# Designing a minibinder for the putative esterase MT1895

The target is the putative esterase MT1895 from Rhodobacterales.

Target sequence: MTDQAPALDAQQTATGFNLAQGFEATEWTPGQARGRVTIRPEHLNSQGIVHGGVYCAFLDFASGLCGTCPDETDTPDRCMTLSLTTNFLAPATGGTLTVTAQRTGGGRSIYYAEARITDETGRTLATSLGTFKYIRARD

Starting binder: SPDEEARAIFEEVVARMKKMDQEDRQRLVQQLVQTQDRGMVYRVYKLAHASGDPVAQELARIILVLLGN

Structure prediction before any mutation:
């Protein structure tokens, strides 16, 4: 059995922020992404509602995915967030939240995406408009 | 060939994941994403996504989280 990864150690296996939050991606197609997260006490602010930073991170997570799914290539690009303008519309205290994101425009260097977070009833909790820079894989 | 290599990696990772808890699975997949070129990671993702095996489905899910922002 060939093992292409080195042995696990703490310095090489630091958990990524998204995994640590429990974010999951449930759809990834060209220009589209969907994800979910089940709220835990660590997600809550001192008032017992989901921290606005968690909403921002969740919106950013899906927005990065939606613009980087390959359509006619065999390698997904990376991206960097340039801006993420967020409207906080309603609080949440628990349950499972859904994020959806769509690429709405762009070109070779930059793309735009909109995203929204909804609760289990379909109520919109937050929305975003973002600008993202492609970081292309070299040939 | 890259397709043959992706198949081998996919089968090995799934076999290893079947003997791991969720935390170790996430660390293994994070290591895969960090050490393989992005095209190979995507090929493994496609194999995992198309598989009916529940562990392979989990592999696909973790890869997508790691590809996000």
């Amino acid at each position: 059995m060939t093992d292409q990864a080195p042995a696990l150690d703490a310095q090489q296996t630091a958990t990524g922020f998204n995994l640590a939050q429990g974010f999951e991606a449930t759809e990834w197609t060209p220009g589209q992404a969907r994800g979910r997260v089940t709220i835990r006490p660590e997600h809550l602010n001192s008032q017992g509602i989901v921290h606005g930073g968690v909403y921002c991170a969740f919106l950013d997570f899906a927005s990065g995915l939606c613009g980087t799914c390959p359509d006619e290539t065999d390698t997904p690009d990376r991206c960097m967030t340039l801006s993420l303008t967020t409207n906080f519309l309603a609080p949440a205290t628990g349950g499972t939240l859904t994020v959806t994101a769509q690429r709405t425009g762009g070109g070779r260097s930059i793309y735009y995406a909109e995203a929204r977070i909804t609760d289990e009833t379909g109520r919109t909790l937050a929305t975003s408009l973002g600008t993202f820079k492609y970081i292309r894989a070299r040939d | 060939s890259p397709d043959e290599e992706a198949r081998a990696i996919f089968e090995e990772v799934v076999a290893r994941m079947k003997k791991m808890d969720q935390e170790d699975r996430q660390r293994l997949v994070q290591q895969l994403v960090q050490t393989q070129d992005r095209g190979m990671v995507y090929r493994v993702y496609k194999l995992a996504h198309a598989s009916g095996d529940p562990v392979a489905q989990e592999l696909a899910r973790i890869i997508l989280v790691l590809l996000g922002n």

All structures and binding effects described here are predicted by computation, and none has been measured in the laboratory.

## The C-terminal helix and tail

What does L64V do in the binder's fourth helix? It is predicted to strengthen binding. Leucine rests against target A25 and W28; valine keeps both and adds target L65 as the binder shifts, while binder N69 leaves target D60 and G64. The shorter side chain may let the helix settle more snugly against this nonpolar patch. This design becomes the parent, the best so far and the basis for the next step.

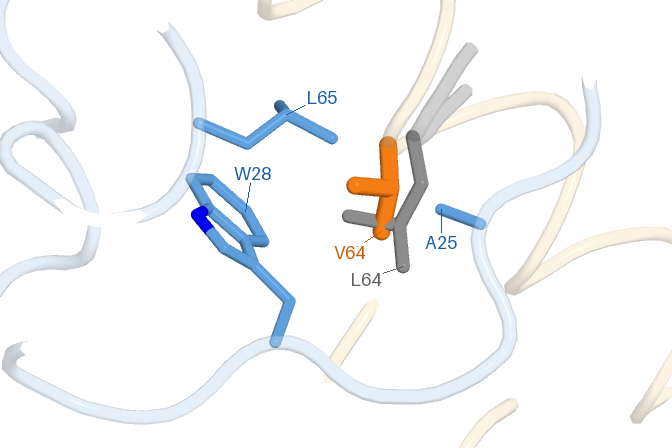
L64V is shown with target A25, W28 and L65, with the old side chain gray, the new one orange and target residues blue. Throughout, dashed lines are the polar contacts of just the one model drawn; a bond that most other predictions lack is treated as absent in the text.

How does N69S affect the binder's C-terminal residue? Predicted binding stays about the same. Asparagine lies against target C79, whereas serine hydrogen-bonds to target N18, and the binder moves so that its Q31 meets target L8. These exchanges may offset one another, and the parent keeps N69.

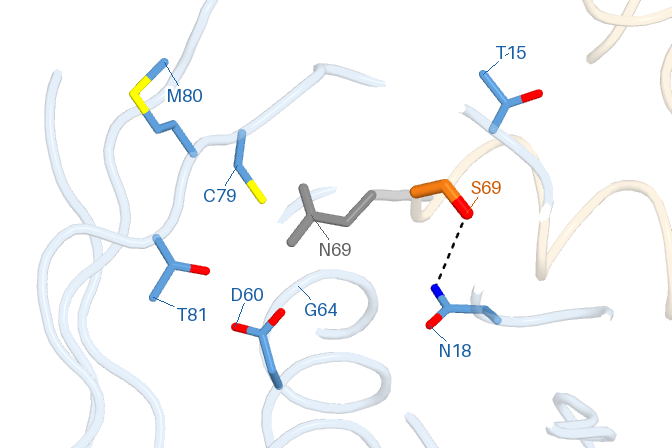
N69S is shown among target residues including N18, C79 and T81.

## Helix 2 and the N-terminus

What happens when P2K, Q26E and Q31E arrive together? The trio is predicted to strengthen binding and is carried forward. Binder position 26, in helix 2, leans on target L19 as either glutamine or glutamate. Positions 2 and 31 have no lasting target contact before or after, and binder I62 loses its contact with L19. The contacts do not explain the gain, and no single mutation can take the credit.

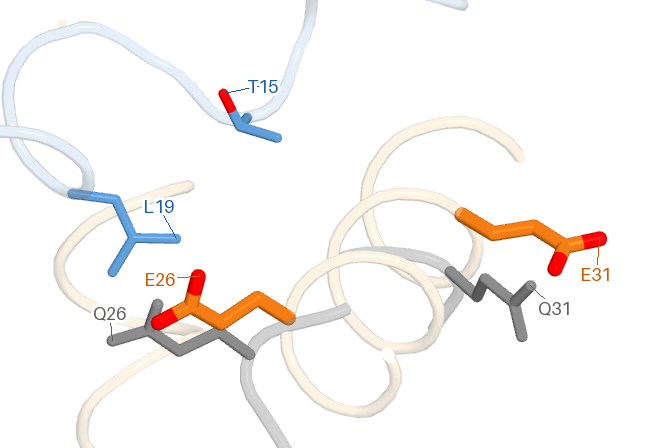
Q26E and Q31E are shown with target T15 and L19.

Does Q34R, farther along helix 2, make a difference? It leaves predicted binding essentially unchanged. Glutamine only grazes target Q11 and A14, and arginine just brushes target Q12. Neither engages this edge of the site firmly, and the parent retains Q34.

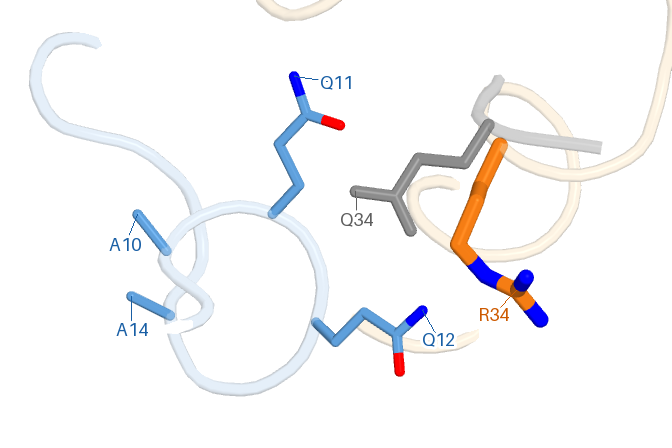
Q34R is shown beside target A10, Q11, Q12 and A14.

## The patch around target L19 and F61

What follows from V65D in helix 4? The mutation is predicted to weaken binding greatly. Valine nestles among target N18, L19, E24 and F61, but with aspartate the binder cannot be placed reliably. A likely reason is the cost of burying a negative charge against two hydrophobic side chains and close to the acidic E24. V65 stays.

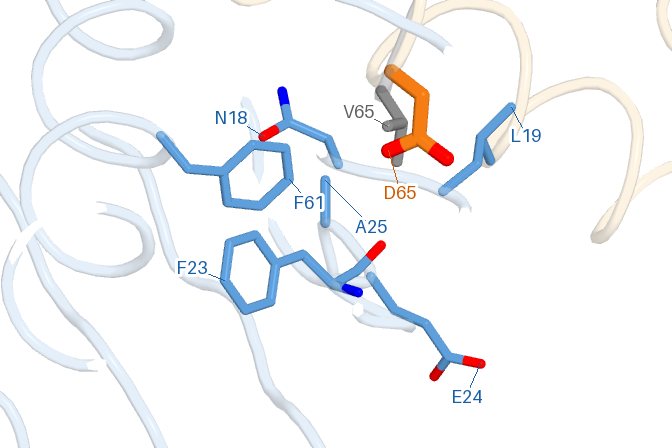
V65D is shown among target residues including N18, L19, E24 and F61.

How does the combination of Q34N, V65T and N69W fare? It is predicted to weaken binding severely and is set aside. In the parent, Q34 skims target Q11 and A14, V65 fills the patch around L19 and F61, and N69 touches C79. The variant has no dependable bound arrangement from which to read new contacts. Threonine puts a hydroxyl where valine has a methyl, and tryptophan adds much bulk to the tail; either could contribute, but this step cannot separate the three mutations.

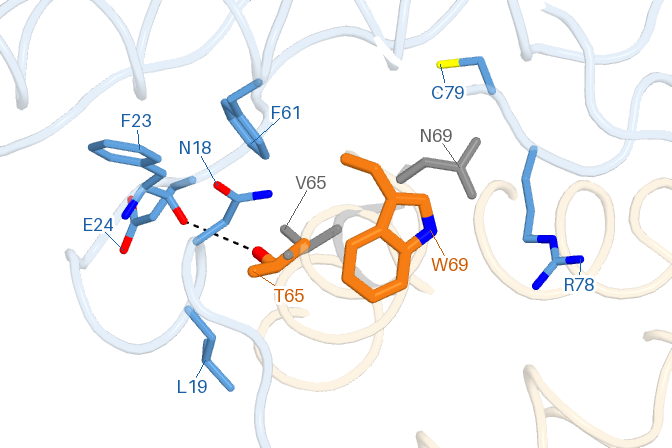
V65T and N69W are shown with target residues including L19, F61, R78 and C79.

## The target's acidic loop and binder helices 2 to 4

What do E26L, R38D and R43Y do as a group? They are predicted to weaken binding sharply, so the parent stands. Leucine at binder position 26 keeps the contact with target L19, and the larger changes lie in helix 3. There, R38 lies along target T75 and R78 and hydrogen-bonds to the backbone of P76 and D77. Aspartate gives up those bonds, gaining a salt bridge to R78 but placing its charge near the acidic D77. Tyrosine at position 43 loses arginine's salt bridge to target D74 and finds no stable partner. Binder N69 also moves from target C79 to D60 and G64. Losing both arginines' grip on the loop is a plausible cause, though neither mutation is tested alone.

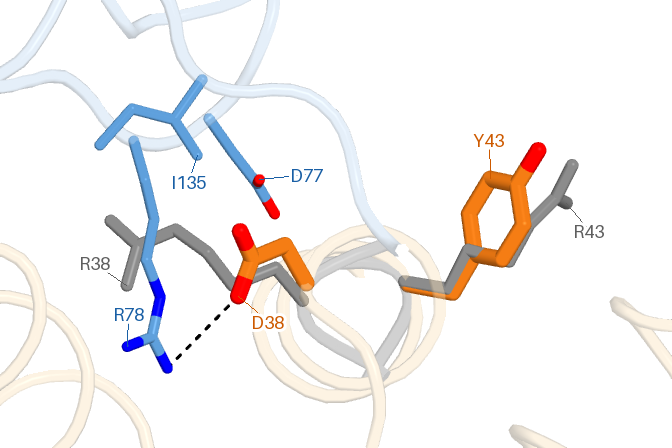
R38D and R43Y are shown with target D77, R78 and I135, with the old binder superimposed on the new placement.

What about R61A in helix 4? A large loss of binding is predicted, and R61 is kept. Arginine makes only glancing contact with target E24 and A25, and alanine has no persistent contact. Elsewhere, binder I62 regains target L19, and N69 trades C79 for D60 and G64. These changes hardly explain so large an effect, although the positive charge may help near the acidic E24.

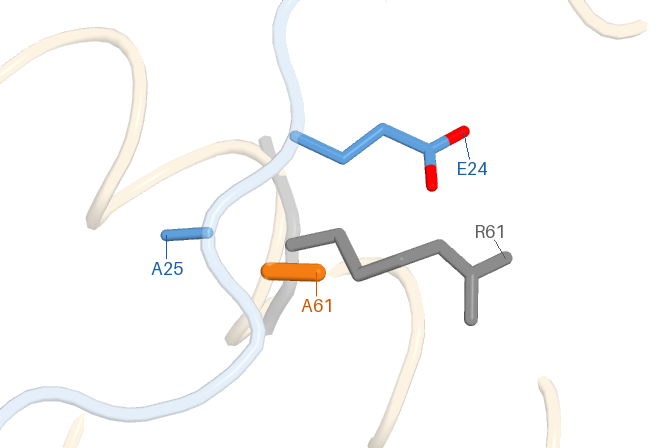
R61A is shown beside target E24 and A25.

## Along helix 2

How does the design respond to Q30A? This step is predicted to strengthen binding, and the variant becomes the parent. Glutamine touches target A14 and hydrogen-bonds to its backbone; alanine instead sits against target T15 as the binder repositions. In the new arrangement, binder Q34 supplies a hydrogen bond to the A14 backbone. A small side chain may let helix 2 fit this stretch better, so giving up one hydrogen bond need not be costly.

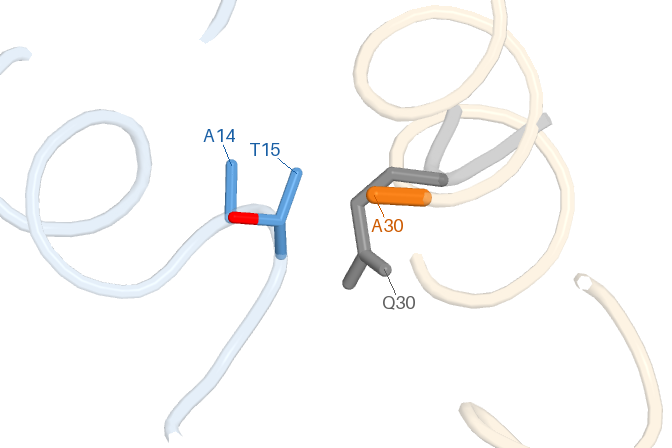
Q30A is shown with target A14 and T15.

Does D24E, near the start of helix 2, matter? It has no appreciable effect on predicted binding. The mutation lengthens the side chain while preserving its charge, and neither residue has a lasting contact with the target. The parent keeps D24.

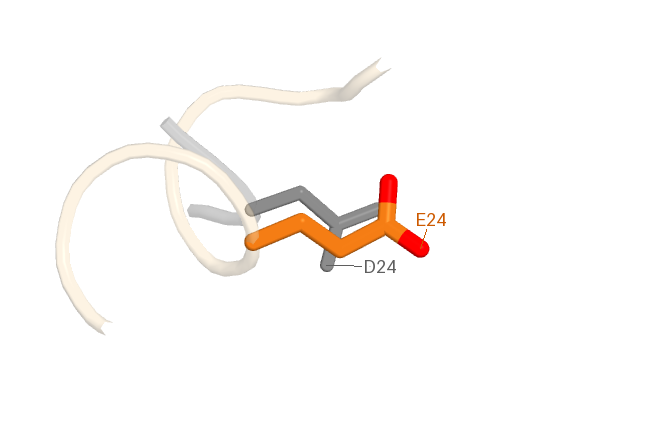
D24E is shown with no target residue near enough to draw.

What does Q34R do now that the parent carries A30? Predicted binding again holds about level. Arginine loses glutamine's hydrogen bond to the target A14 backbone and makes no consistent contact of its own. Meanwhile, binder R16 hydrogen-bonds to the backbone of target L8, and binder E31 meets target A10. These additions may make up for the loss, and Q34 remains.

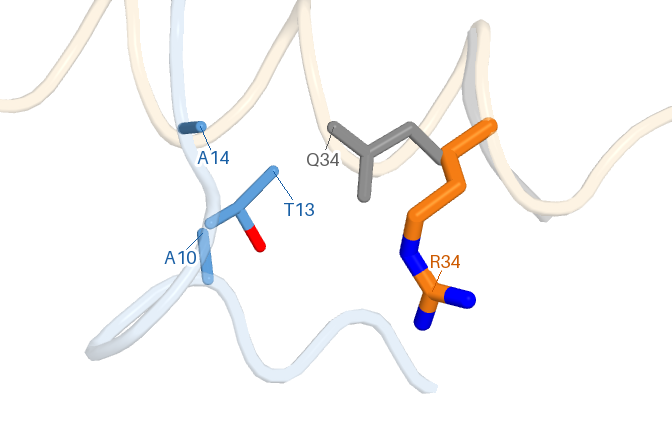
Q34R is shown with target A10, T13 and A14.

## Helices 2 and 3 and the outer surface

What comes of combining A30Q, R38L and H49N? The set is predicted to weaken binding and is not kept. Restoring glutamine at binder position 30 replaces the contact with target T15 by light touches on A14 and G16. Leucine at 38 lies against target T75, P76 and R78, but its side chain cannot donate hydrogen bonds to the loop's backbone. Position 49 has no regular target contact either way. The binder shifts, its K46 takes over the salt bridge to target D74 from R43, and its N69 gains target D60 and G64. Undoing Q30A and losing arginine's hydrogen bonds are both plausible causes, but their shares are unknown.

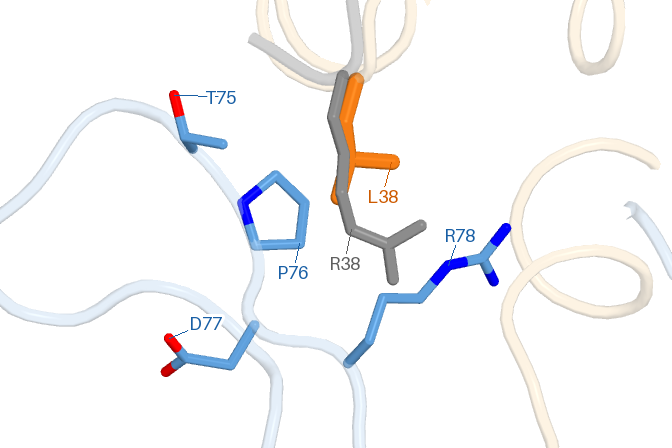
R38L is shown against target T75, P76, D77 and R78.

Is the binder sensitive to E23A in helix 2? The prediction shows little change in binding. Neither glutamate nor alanine holds a contact with the target, so this charge appears dispensable. With nothing gained, the parent keeps E23.

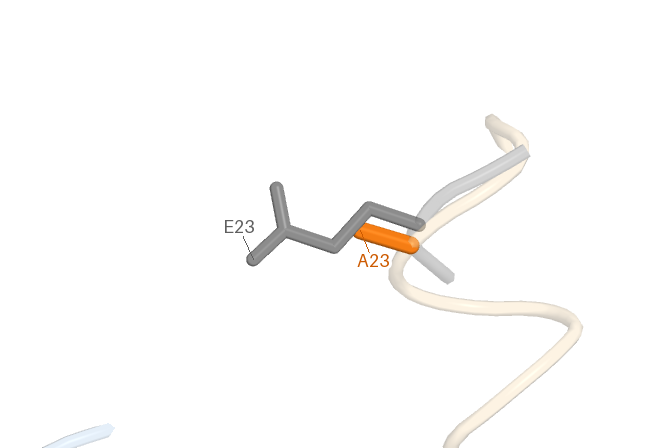
E23A is shown with no target residue within drawing range.

And G52P, in the loop between helices 3 and 4? Binding is predicted to be much as before. Proline restricts the backbone far more than glycine does, but neither engages the target, and the loop seems to tolerate the swap. G52 is retained.

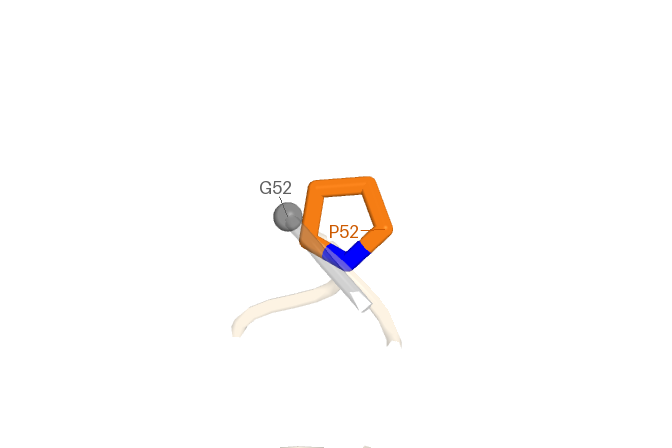
G52P is shown with no target residue close enough to appear.

## Binder positions 61 and 16

What does R61L do in helix 4? It is predicted to weaken binding markedly and is dropped. Arginine just reaches target A25, while leucine has no sustained contact; the binder shifts, and its N69 loses a hydrogen bond to target T81. Alanine and leucine both fare poorly here, which suggests that arginine's charge or polar tip matters in a way that nonpolar bulk cannot replace.

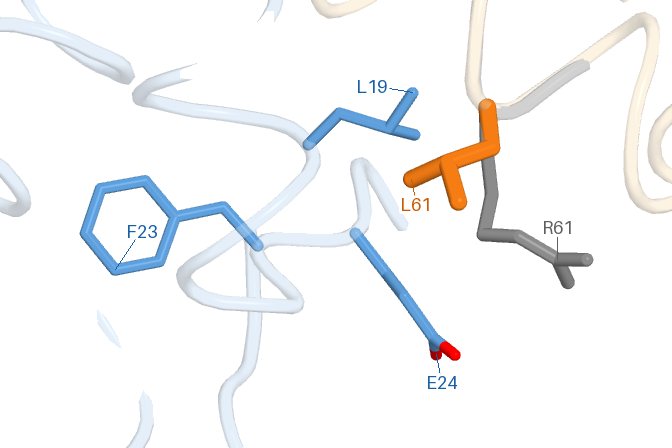
R61L is shown with target L19, F23 and E24, with the old binder overlaid on the new placement.

How does R16V in helix 1 play out? A steep drop in binding is predicted, so R16 stays. Neither the parent's arginine nor the valine holds a target contact, leaving the result unexplained by the interface. Lost charge could matter, as could valine's branching close to the backbone, which suits helices poorly.

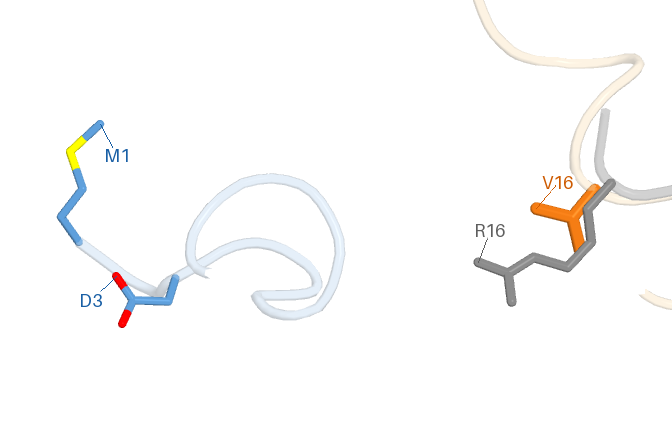
R16V is shown with target M1 and D3.

What about R16L at the same position? It too is predicted to weaken binding, though less than R16V, and is not adopted. Leucine likewise makes no lasting target contact. It suits a helix better than valine, which might explain the milder loss, but the shortfall of both hints at a role for arginine's charge or polarity.

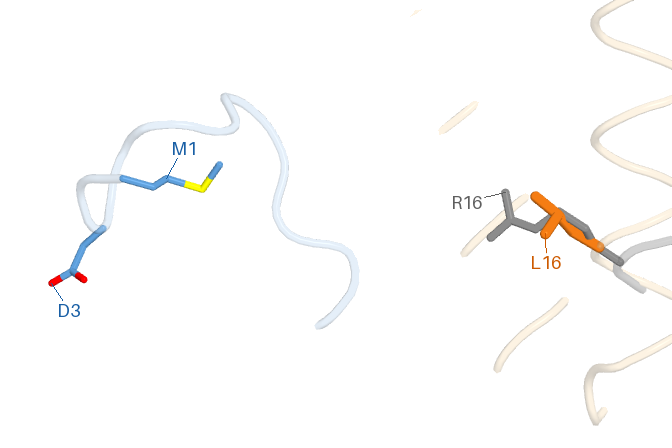
R16L is shown with target M1 and D3.

## What this target wants from a binder

The best design overall carries P2K, Q26E, Q30A, Q31E and L64V. It is predicted to bind much more strongly than the starting binder, and its interface is modelled with confidence.

Final binder: SKDEEARAIFEEVVARMKKMDQEDRERLVAELVQTQDRGMVYRVYKLAHASGDPVAQELARIIVVLLGN

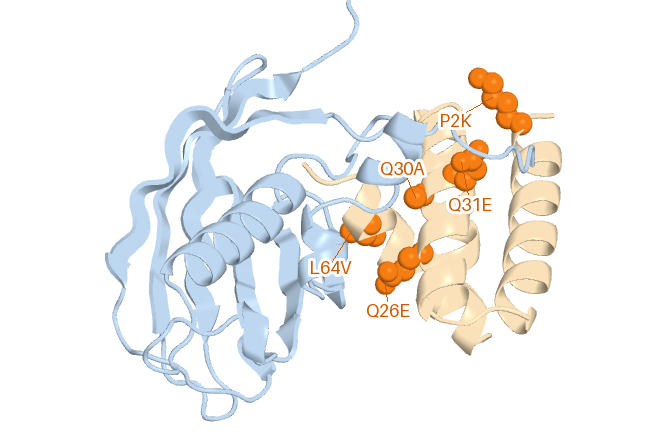
The final complex is shown with the target pale blue, the binder pale orange and the side chains that differ from the start as orange spheres.

The predictions favor a nonpolar face on helix 4, with compact valines at binder positions 64 and 65. V64 meets target A25, W28 and L65, and V65 fits among N18, L19, E24 and F61. Binder L66 and E26 also cover target L19, while Y42, Y45 and L67 surround target W28; the tyrosines and these two leucines are never varied, so their preferences remain untested.

On helix 2, the predictions favor a small alanine at position 30 against target T15. At the target's acidic loop, the favored design keeps binder R38 for backbone hydrogen bonds and R43 for the salt bridge to D74, although both are changed only in combinations. The tail accepts either asparagine or serine at 69, and the swaps tried singly at 23, 24, 34 and 52 matter little.

The predictions argue against a negative charge at binder position 65 and against nonpolar replacements for R16 or R61, even though those two arginines have little or no direct contact with the target. They also call for caution with threonine at 65 or tryptophan at 69, which appear only together in a strongly disfavored combination.